# Tuning an antibody against a helix-turn-helix protein

The target was a small protein with a cro/C1-type helix-turn-helix domain. The binding site spanned its short helices and neighbouring loops, and the binder was an antibody Fv.

Target sequence: MPPEDEHRVQVHLDRLLAERGMTLSELAARVGITVVNLSVLKNDRAKAIRFSTLTAICRELDCQPGDLLSVRDH

Starting antibody: VH: EVQLVQSGAEVKKPGSSVKVSCKASGYTFSDDFVHWVRQAPGQGLEWIGEIDMDVGKVNYNQKFKDRATLTVDKSTSTAYMELSSLRSEDTAVYYCARFSNPDDDDDDPIIWGQGTLVTVSS VL: DIQMTQSPSSVSASVGDRVTITCKASQGIDIELAWYQQKPGKSPKLLIYAAQYRQSGVPSRFSDSGSGTDFTLTISSLQPEDFATYFCQQFDDKQETFGGGTKVEIK

Backbone model:
């Protein structure tokens, strides 16, 4: 079956930030990317994430990629 | 240089529909969202919705979801906004704006079209 | 929806003056706010986004501050080309909203 054009990845960034008492801007500064780029990710507007970015986010949030990302049924 | 070029001004009667186009110039849409925003005379900006230019997924402002239709023609890099059941209060300048998805190539993330005046009068 | 309240609605100032424009969000938006300049008959133009990042080509006299709910745009030394209307926009959630605008008039 060919892959669908639209992805079904969910991003749990808001939840992880809330659990750690960290703001989006604090995370952006620690990772070294813009708040705009993180906001795009947070608001389901991202098409891709570089593995280097994914690694940095997970390191700063003390989590695994599977904590940040999941795949929804629909 | 990337530019968004919109279709020309329209004069419409109440109850009719208008379709505004927004074409990328000097660039082909690939991972962009196009947002539609309007500005009534002497008023602020009002967000209508956004469309994913790659897959055509739309997120509407709830105020407009029953009357607005956002579409895309990926082959011509053109986004469209259609507003139906027009009333005089829909008289406004309608803008499209491109929001780039993040990547490491980092260009201007937000570019606006020149605007399209839509006048609804009896 | 997150409401953006912008003030003042207009200001008259002289070339060289310091001008301050404020936006207040109805709930916390961290620094997920953009500032735009719009001249008569033209589309909006991005100035500063995420309360800290300046768009390429924007003069250094434009600066912003704030986080959470209270935000300011400052023009440190007003120039003749700064006559325009200024808007804020929040992008914390998918239902984007704008402030009502501030018209800066140069005497």
């Amino acid at each position: 079956m060919p892959p669908e054009d639209e992805h079904r990845v969910q991003v749990h960034l808001d939840r992880l930030l809330a659990e750690r008492g960290m703001t989006l801007s604090e995370l952006a500064a620690r990772v070294g990317i813009t708040v705009v780029n993180l906001s795009v990710l947070k608001n389901d507007r991202a098409k891709a994430i570089r593995f280097s970015t994914l690694t940095a986010i997970c390191r700063e949030l003390d989590c695994q990629p599977g904590d940040l990302l999941s795949v929804r049924d629909h | 240089e990337v530019q968004l070029v919109q279709s020309g001004a329209e004069v419409k009667k109440p109850g009719s529909s208008v379709k505004v186009s927004c074409k990328a110039s000097g660039y082909t849409f690939s991972d962009d969202f196009v947002h539609w925003v309007r500005q009534a005379p002497g008023q602020g900006l009002e967000w209508i919705g956004e469309i994913d230019m790659d897959v055509g997924k739309v997120n509407y402002n709830q105020k407009f979801k029953d009357r607005a239709t956002l579409t895309v023609d990926k082959s011509t890099s053109t986004a469209y906004m259609e507003l139906s059941s027009l009333r005089s209060e829909d008289t406004a300048v309608y803008y499209c704006a491109r929001f780039s998805n993040p990547d490491d190539d980092d260009d201007d993330p937000i570019i606006w079209g020149q605007g399209t005046l839509v006048t609804v009068s009896s | 929806d997150i409401q953006m309240t912008q003030s003042p609605s207009s200001v008259s100032a002289s070339v060289g003056d310091r001008v301050t424009i404020t936006c207040k969000a109805s709930q916390g938006i961290d620094i997920e706010l953009a500032w735009y300049q719009q001249k008569p008959g033209k589309s909006p133009k991005l100035l500063i986004y995420a309360a800290q990042y300046r768009q390429s080509g924007v003069p250094s006299r434009f600066s912003d501050s704030g986080s959470g709910t209270d935000f300011t745009l400052t023009i440190s030394s007003l120039q003749p080309e700064d006559f325009a209307t200024y808007f804020c926009q929040q992008f914390d959630d998918k239902q984007e909203t704008f402030g009502g605008g501030t018209k800066v008039e140069i005497k």

H: and L: mark heavy- and light-chain residues, numbered sequentially along each chain, and unprefixed residues belong to the target. All structures and binding changes were computed predictions, not measurements. Each trial mutated the best design so far, called the reference.

## Trial 1: H:Asp105 and L:Glu32

H:aspartate 105, which had no steady contact, was changed to glycine, and L:glutamate 32 to leucine. The glutamate had touched Leu24, hydrogen-bonded to Ser39 and formed a salt bridge with Lys42.

Predicted affinity increased, making this the reference. L:Leu32 lay against Leu24 and Val35, suggesting that nonpolar contact outweighed the lost bonds, though the glycine may have contributed.

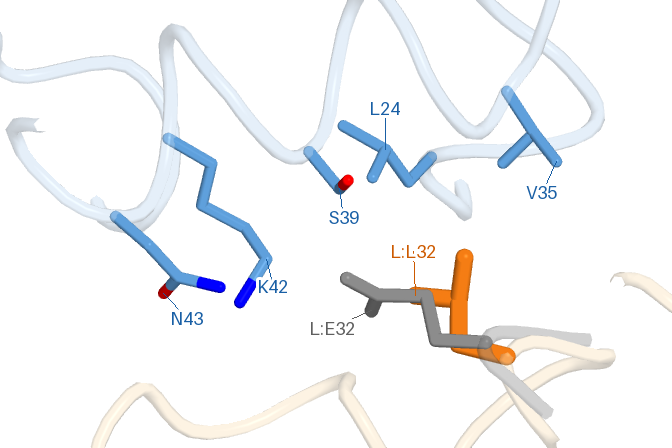
L:glutamate 32 (gray) to leucine (orange), with target residues including Leu24, Val35 and Lys42 in blue. In every panel, a dashed line is a polar contact in that particular model; only those that persist from model to model count as bonds in the text.

## Trial 2: H:Val55 and L:Asp30

H:valine 55, resting against Asp5 and Glu6, was changed to tyrosine, and L:aspartate 30 to leucine. The aspartate had hydrogen-bonded to the Ser25 side chain and the backbone of Leu24 and Ser25.

The pair ranked far below the reference in predicted binding, with no reliable placement on the target. Leucine cannot make those bonds, though the bulky tyrosine might also have interfered.

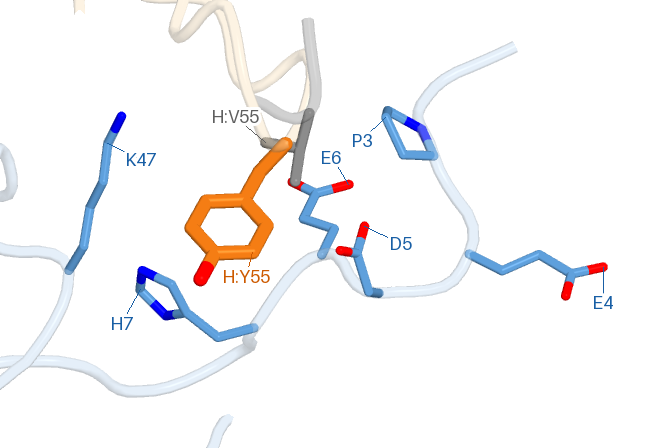
H:valine 55 to tyrosine, near Asp5 and Glu6.

## Trial 3: H:Asp54, L:Asp30, L:Ala50 and L:Lys94

The mutations were H:aspartate 54 to glutamate, L:aspartate 30 to isoleucine, L:alanine 50 to tyrosine and L:lysine 94 to tyrosine. H:Asp54 and L:Ala50 had only grazed the target, while L:Asp30 held Leu24 and Ser25, and L:Lys94 paired with Asp44.

Severe impairment of predicted binding followed. The complex was too uncertain to interpret, but lost polar bonds were a plausible cause.

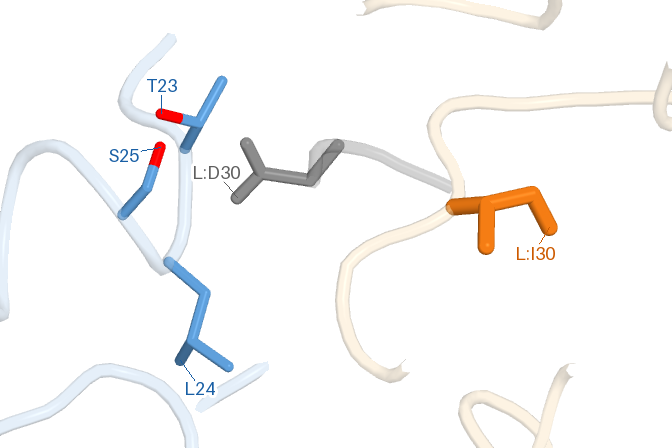
L:aspartate 30 to isoleucine, overlaid on the earlier pose beside Thr23, Leu24 and Ser25.

## Trial 4: H:Asp103 and L:Lys94

H:aspartate 103, which brushed Thr34 and Asn37, was changed to threonine, and L:lysine 94, Asp44's partner, to glutamate.

This variant was predicted to underperform the reference. H:Thr103 found no steady contact, while L:Glu94 put a negative charge beside Asp44, probably turning attraction into repulsion.

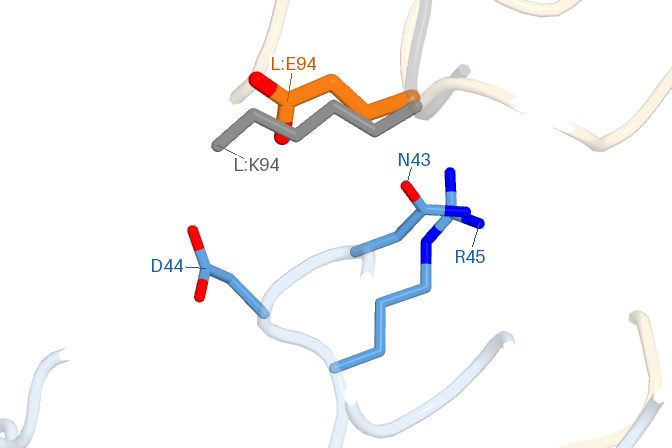
L:lysine 94 to glutamate, beside Asn43, Asp44 and Arg45.

## Trial 5: L:Phe91

L:phenylalanine 91 was changed to leucine. It had rested on Val36 and Ser39, with its backbone hydrogen-bonded to Asn43.

The prediction flagged a possible affinity loss. L:Leu91 only skimmed Asn43, and L:Leu32 left Leu24. The smaller side chain apparently could not fill the ring's space.

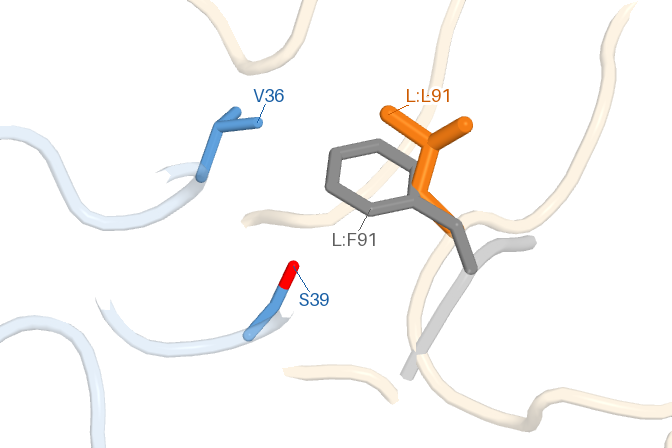
L:phenylalanine 91 to leucine, near Val36 and Ser39.

## Trial 6: H:Lys57, H:Asn101, H:Asp103 and H:Asp106

This trial changed H:lysine 57 to arginine, H:asparagine 101 to glycine, H:aspartate 103 to phenylalanine and H:aspartate 106 to glycine. The lysine had paired with Glu6 and the asparagine had hydrogen-bonded to Asn37, while the aspartates made little or no contact.

According to the model, the set likely enhanced binding, and it became the reference. H:Phe103 nestled among Ile33, Asn37, Leu38, Val40, Leu41, Ala46, Ile49 and Thr53, and neighbouring H:Asp104 engaged Asn37 and Arg50. H:Arg57 kept Glu6 and added a hydrogen bond to the Asp44 backbone. Filling a largely hydrophobic pocket plausibly helped, though no mutation was tested alone.

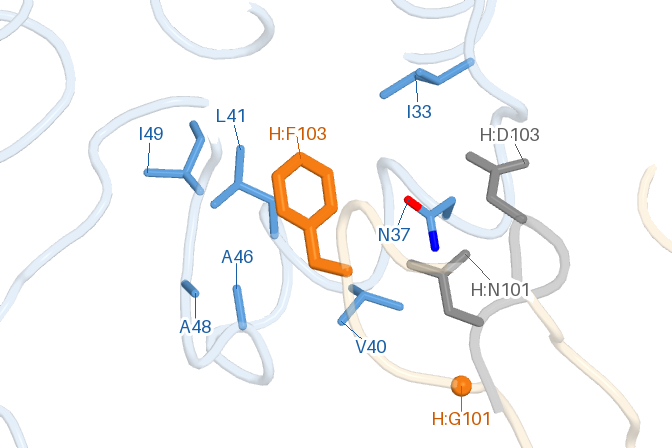
H:aspartate 103 to phenylalanine and H:asparagine 101 to glycine near Asn37, Val40 and Ile49, with the old binder overlaid on the new pose.

## Trial 7: H:Phe103 and L:Phe91

H:phenylalanine 103, in the pocket, was changed to methionine, and L:phenylalanine 91, on Val36 and Ser39, to tyrosine.

Predicted affinity fell sharply. H:Met103 reached only part of the pocket, and L:Tyr91 kept its backbone bond but lost its packing. Flexible methionine may have fitted loosely, and tyrosine's hydroxyl may have lacked room.

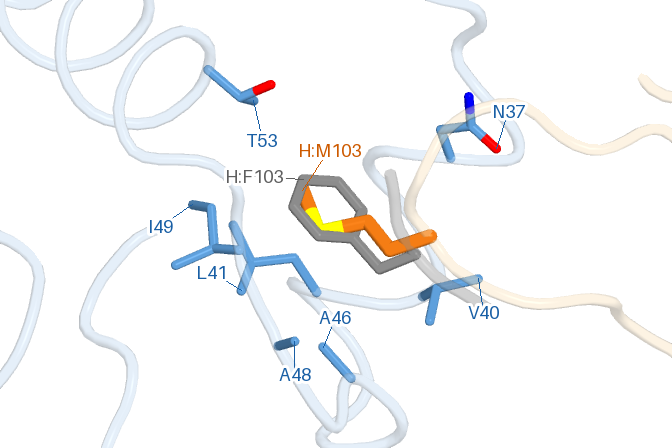
H:phenylalanine 103 to methionine, among Val40, Leu41 and Ile49.

## Trial 8: H:Phe103 and H:Asp104

H:phenylalanine 103 to methionine was now combined with H:aspartate 104 to glycine. Beside the pocket-filling ring, the aspartate had hydrogen-bonded to Asn37, Arg50 and Thr53.

The pair stood below the reference in predicted binding. H:Met103 held only Leu41, and H:Gly104 merely grazed Asn37, suggesting that the loop had lost both packing and polar support.

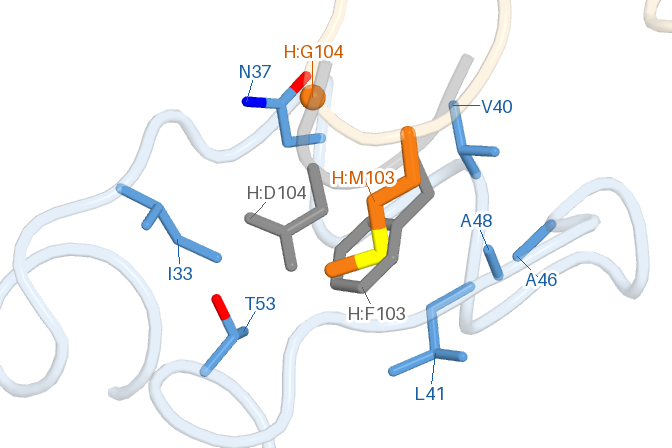
H:phenylalanine 103 to methionine and H:aspartate 104 to glycine, near Asn37, Leu41 and Thr53.

## Trial 9: H:Asp31 and H:Asp108

H:aspartate 31, in light contact with Lys47, was changed to tryptophan, and H:aspartate 108, brushing Thr34 and Asn37, to serine.

Essentially no net effect on binding was predicted, and the reference stayed. H:Trp31 leaned on Lys47 and Ala48, but H:Ser108 made no steady contact and L:Tyr53 left Thr34. Gains and losses may have cancelled.

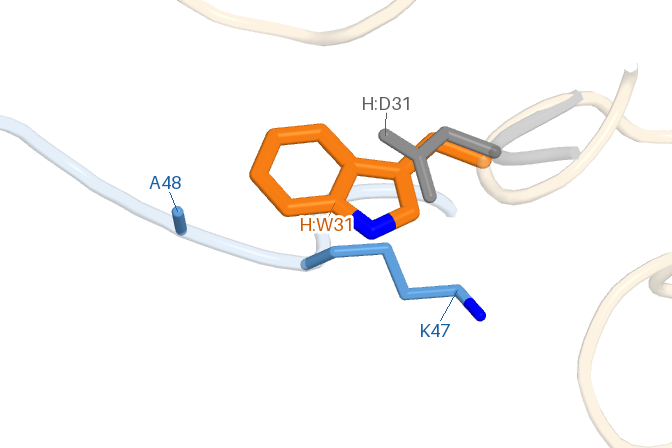
H:aspartate 31 to tryptophan, beside Lys47 and Ala48.

## Trial 10: L:Asp92

L:aspartate 92 was changed to tyrosine. It had formed a salt bridge with Lys42, and its backbone had hydrogen-bonded to Lys42 and Asn43.

The variant was predicted to outbind the reference and replaced it. L:Tyr92 kept the backbone bonds and lay against Lys42. Lysine's long hydrocarbon stem may have suited a ring better than its charged tip suited aspartate.

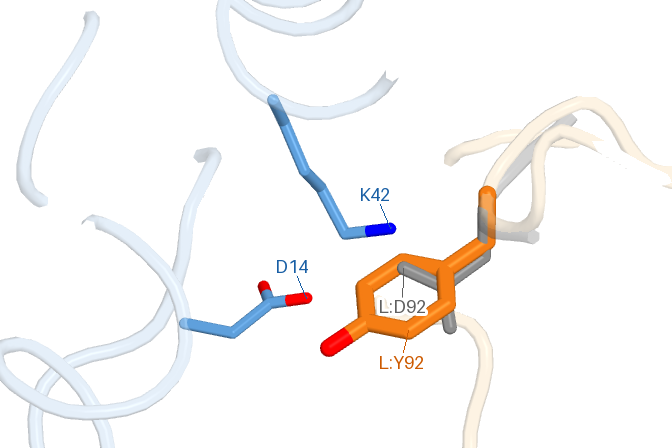
L:aspartate 92 to tyrosine, near Asp14 and Lys42.

## Trial 11: H:Phe33 and L:Leu32

H:phenylalanine 33, against Arg45, was changed to tryptophan, and L:leucine 32, on Leu24 and Val35, back to glutamate.

The prediction signalled a possible drop in affinity. H:Trp33 added a hydrogen bond to the Arg45 backbone and L:Glu32 regained its salt bridge, but L:Tyr92 no longer lay against Lys42. Glutamate may have competed with the ring for that lysine.

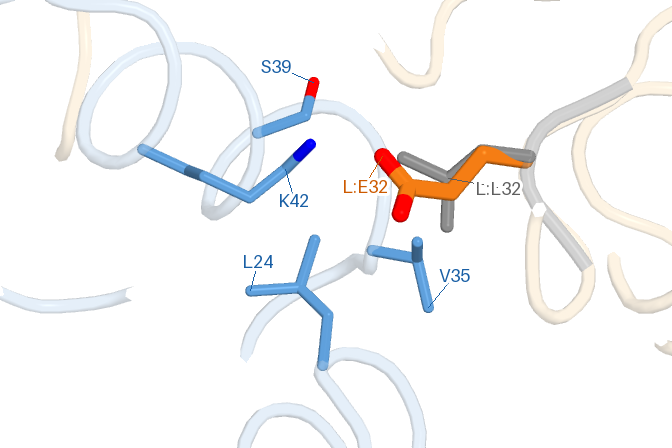
L:leucine 32 to glutamate, near Leu24, Val35 and Lys42.

## Trial 12: L:Leu32 and L:Asp93

L:leucine 32, on the same nonpolar patch, was again changed to glutamate, now alongside L:aspartate 93 to threonine. The aspartate had scarcely reached Lys42 and Asn43.

By the model's estimate, this likely diminished binding. Again L:Glu32 paired with Lys42 and L:Tyr92 lost its packing, which pointed to the glutamate without isolating it.

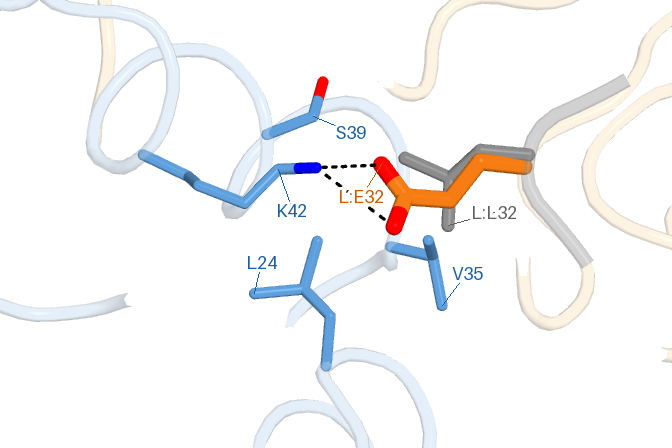
L:leucine 32 to glutamate, with Leu24, Val35, Ser39 and Lys42.

## Trial 13: H:Phe33 and L:Tyr92

H:phenylalanine 33 was changed to arginine and L:tyrosine 92 to threonine. Their rings had rested on Arg45 and Lys42, respectively.

Computed affinity decreased steeply. H:Arg33 hydrogen-bonded to the Asp44 backbone but brought positive charge close to Arg45, while L:Thr92 kept only its backbone bond to Lys42. Repulsion and lost packing could both have contributed.

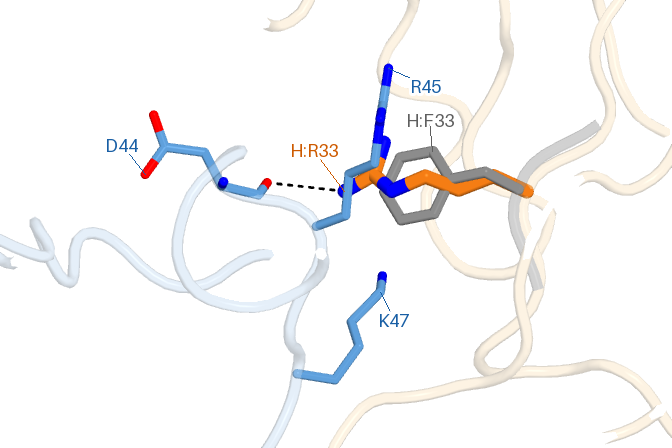
H:phenylalanine 33 to arginine, near Asp44, Arg45 and Lys47.

## Trial 14: L:Tyr92

L:tyrosine 92, lying against Lys42, was changed to glutamine.

This single mutation trailed the reference in predicted binding. L:Gln92 lost the packing, and both it and L:Lys94 lost backbone bonds to Asn43. The ring may have helped seat the loop.

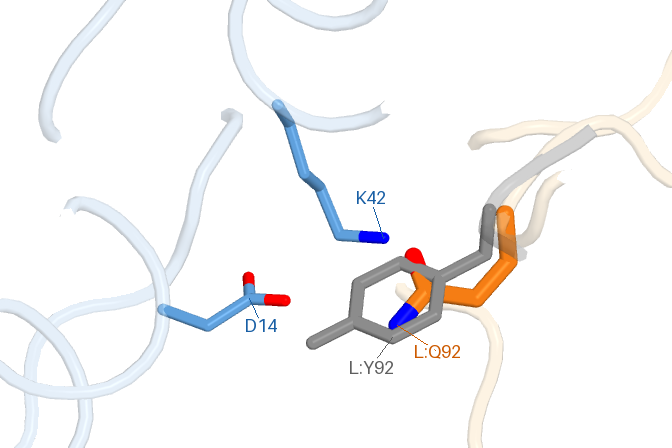
L:tyrosine 92 to glutamine, near Asp14 and Lys42.

## Trial 15: H:Asp104 and L:Asp30

H:aspartate 104, by now also salt-bridged to Arg50, was changed to arginine, and L:aspartate 30, bonded to Leu24 and Ser25, to glycine.

The predicted result was greatly impaired binding. Neither replacement made steady contact. Arg50 may have repelled the new arginine, and glycine had no side chain to accept hydrogen bonds.

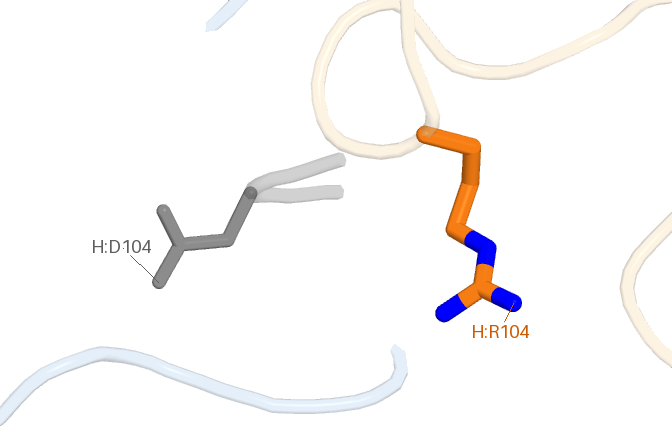
H:aspartate 104 to arginine, with the old binder overlaid on the new pose and no target residue close enough to draw.

## Trial 16: H:Phe103, H:Asp104, L:Phe91 and L:Lys94

The mutations were H:phenylalanine 103 to leucine, H:aspartate 104 to threonine, L:phenylalanine 91 to tyrosine and L:lysine 94 to leucine. These residues had engaged the pocket, Arg50, Val36 and Asp44, respectively.

The variant was predicted to bind far more weakly than the reference. The antibody shifted, H:Leu103 sat outside the pocket, and the salt bridges to Arg50 and Asp44 vanished. Too many anchors had probably changed at once.

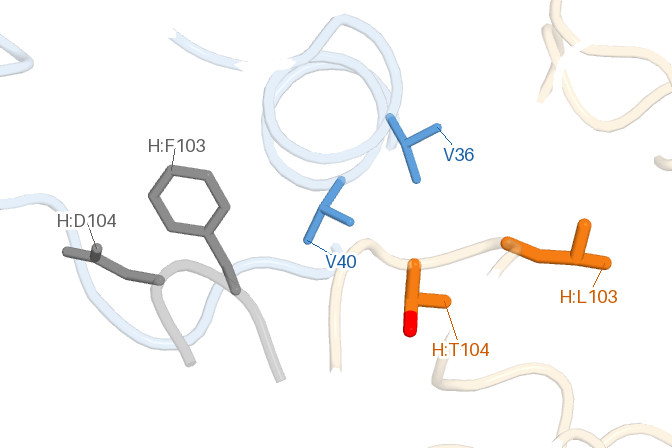
H:phenylalanine 103 to leucine and H:aspartate 104 to threonine near Val36 and Val40, with the old binder overlaid on the new pose.

## Trial 17: H:Asp104 and L:Leu32

H:aspartate 104, bonded to Asn37, Arg50 and Thr53, was changed to serine, and L:leucine 32, on Leu24 and Val35, to threonine.

A possible affinity loss was predicted. H:Ser104 touched Arg50 without the polar bonds, and L:Thr32 hardly met its neighbours. Both may have been too short, and serine also lacked the charge.

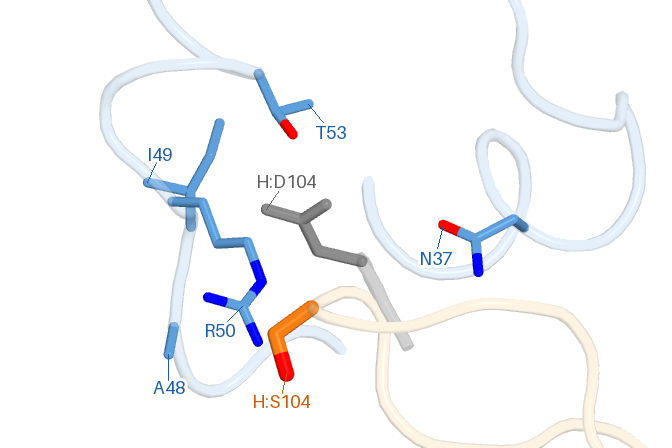
H:aspartate 104 to serine, near Asn37, Arg50 and Thr53.

## The final design

The best design came from trial 10 and also carried the mutations of trials 1 and 6. Its predicted binding was far better than the starting antibody's, with moderate confidence in the modelled interface.

Final antibody: VH: EVQLVQSGAEVKKPGSSVKVSCKASGYTFSDDFVHWVRQAPGQGLEWIGEIDMDVGRVNYNQKFKDRATLTVDKSTSTAYMELSSLRSEDTAVYYCARFSGPFDGGDDPIIWGQGTLVTVSS VL: DIQMTQSPSSVSASVGDRVTITCKASQGIDILLAWYQQKPGKSPKLLIYAAQYRQSGVPSRFSDSGSGTDFTLTISSLQPEDFATYFCQQFYDKQETFGGGTKVEIK

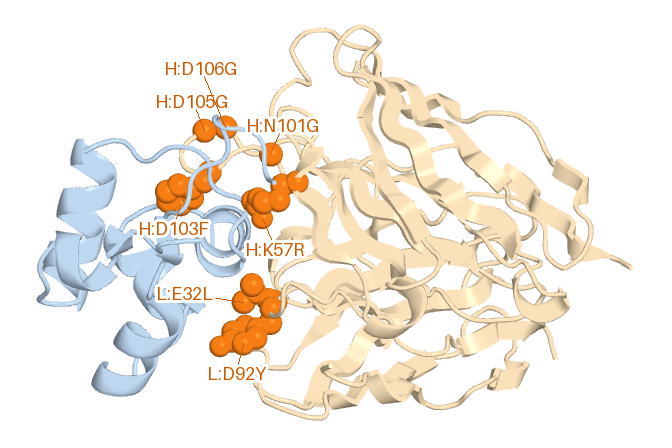
The final complex, with the target pale blue, the antibody pale orange and the mutated side chains as orange spheres.

## What this target wants

The predictions favored phenylalanine at H:103, in the pocket around Val40, Leu41 and Ile49, beside an aspartate at H:104 for Arg50 and Thr53. On the light chain, they favored nonpolar L:Leu32 against Leu24 and Val35, and aromatic L:Phe91 and L:Tyr92 against Val36 and Lys42. Only those last two positions were tested alone.

Around this core, the favored designs kept L:Asp30 hydrogen-bonded to Leu24 and Ser25, and H:Phe33 against Arg45. They also matched charges: L:Lys94 with Asp44, H:Arg57 with Glu6, H:Glu50 and L:Glu96 with Arg45, and H:Asp52 with Lys47.

The predictions argued against swapping the core rings for non-aromatic side chains, using tyrosine at L:91 or glutamate at L:32, removing L:Asp30 or H:Asp104, and placing like charges beside Asp44 or Arg45.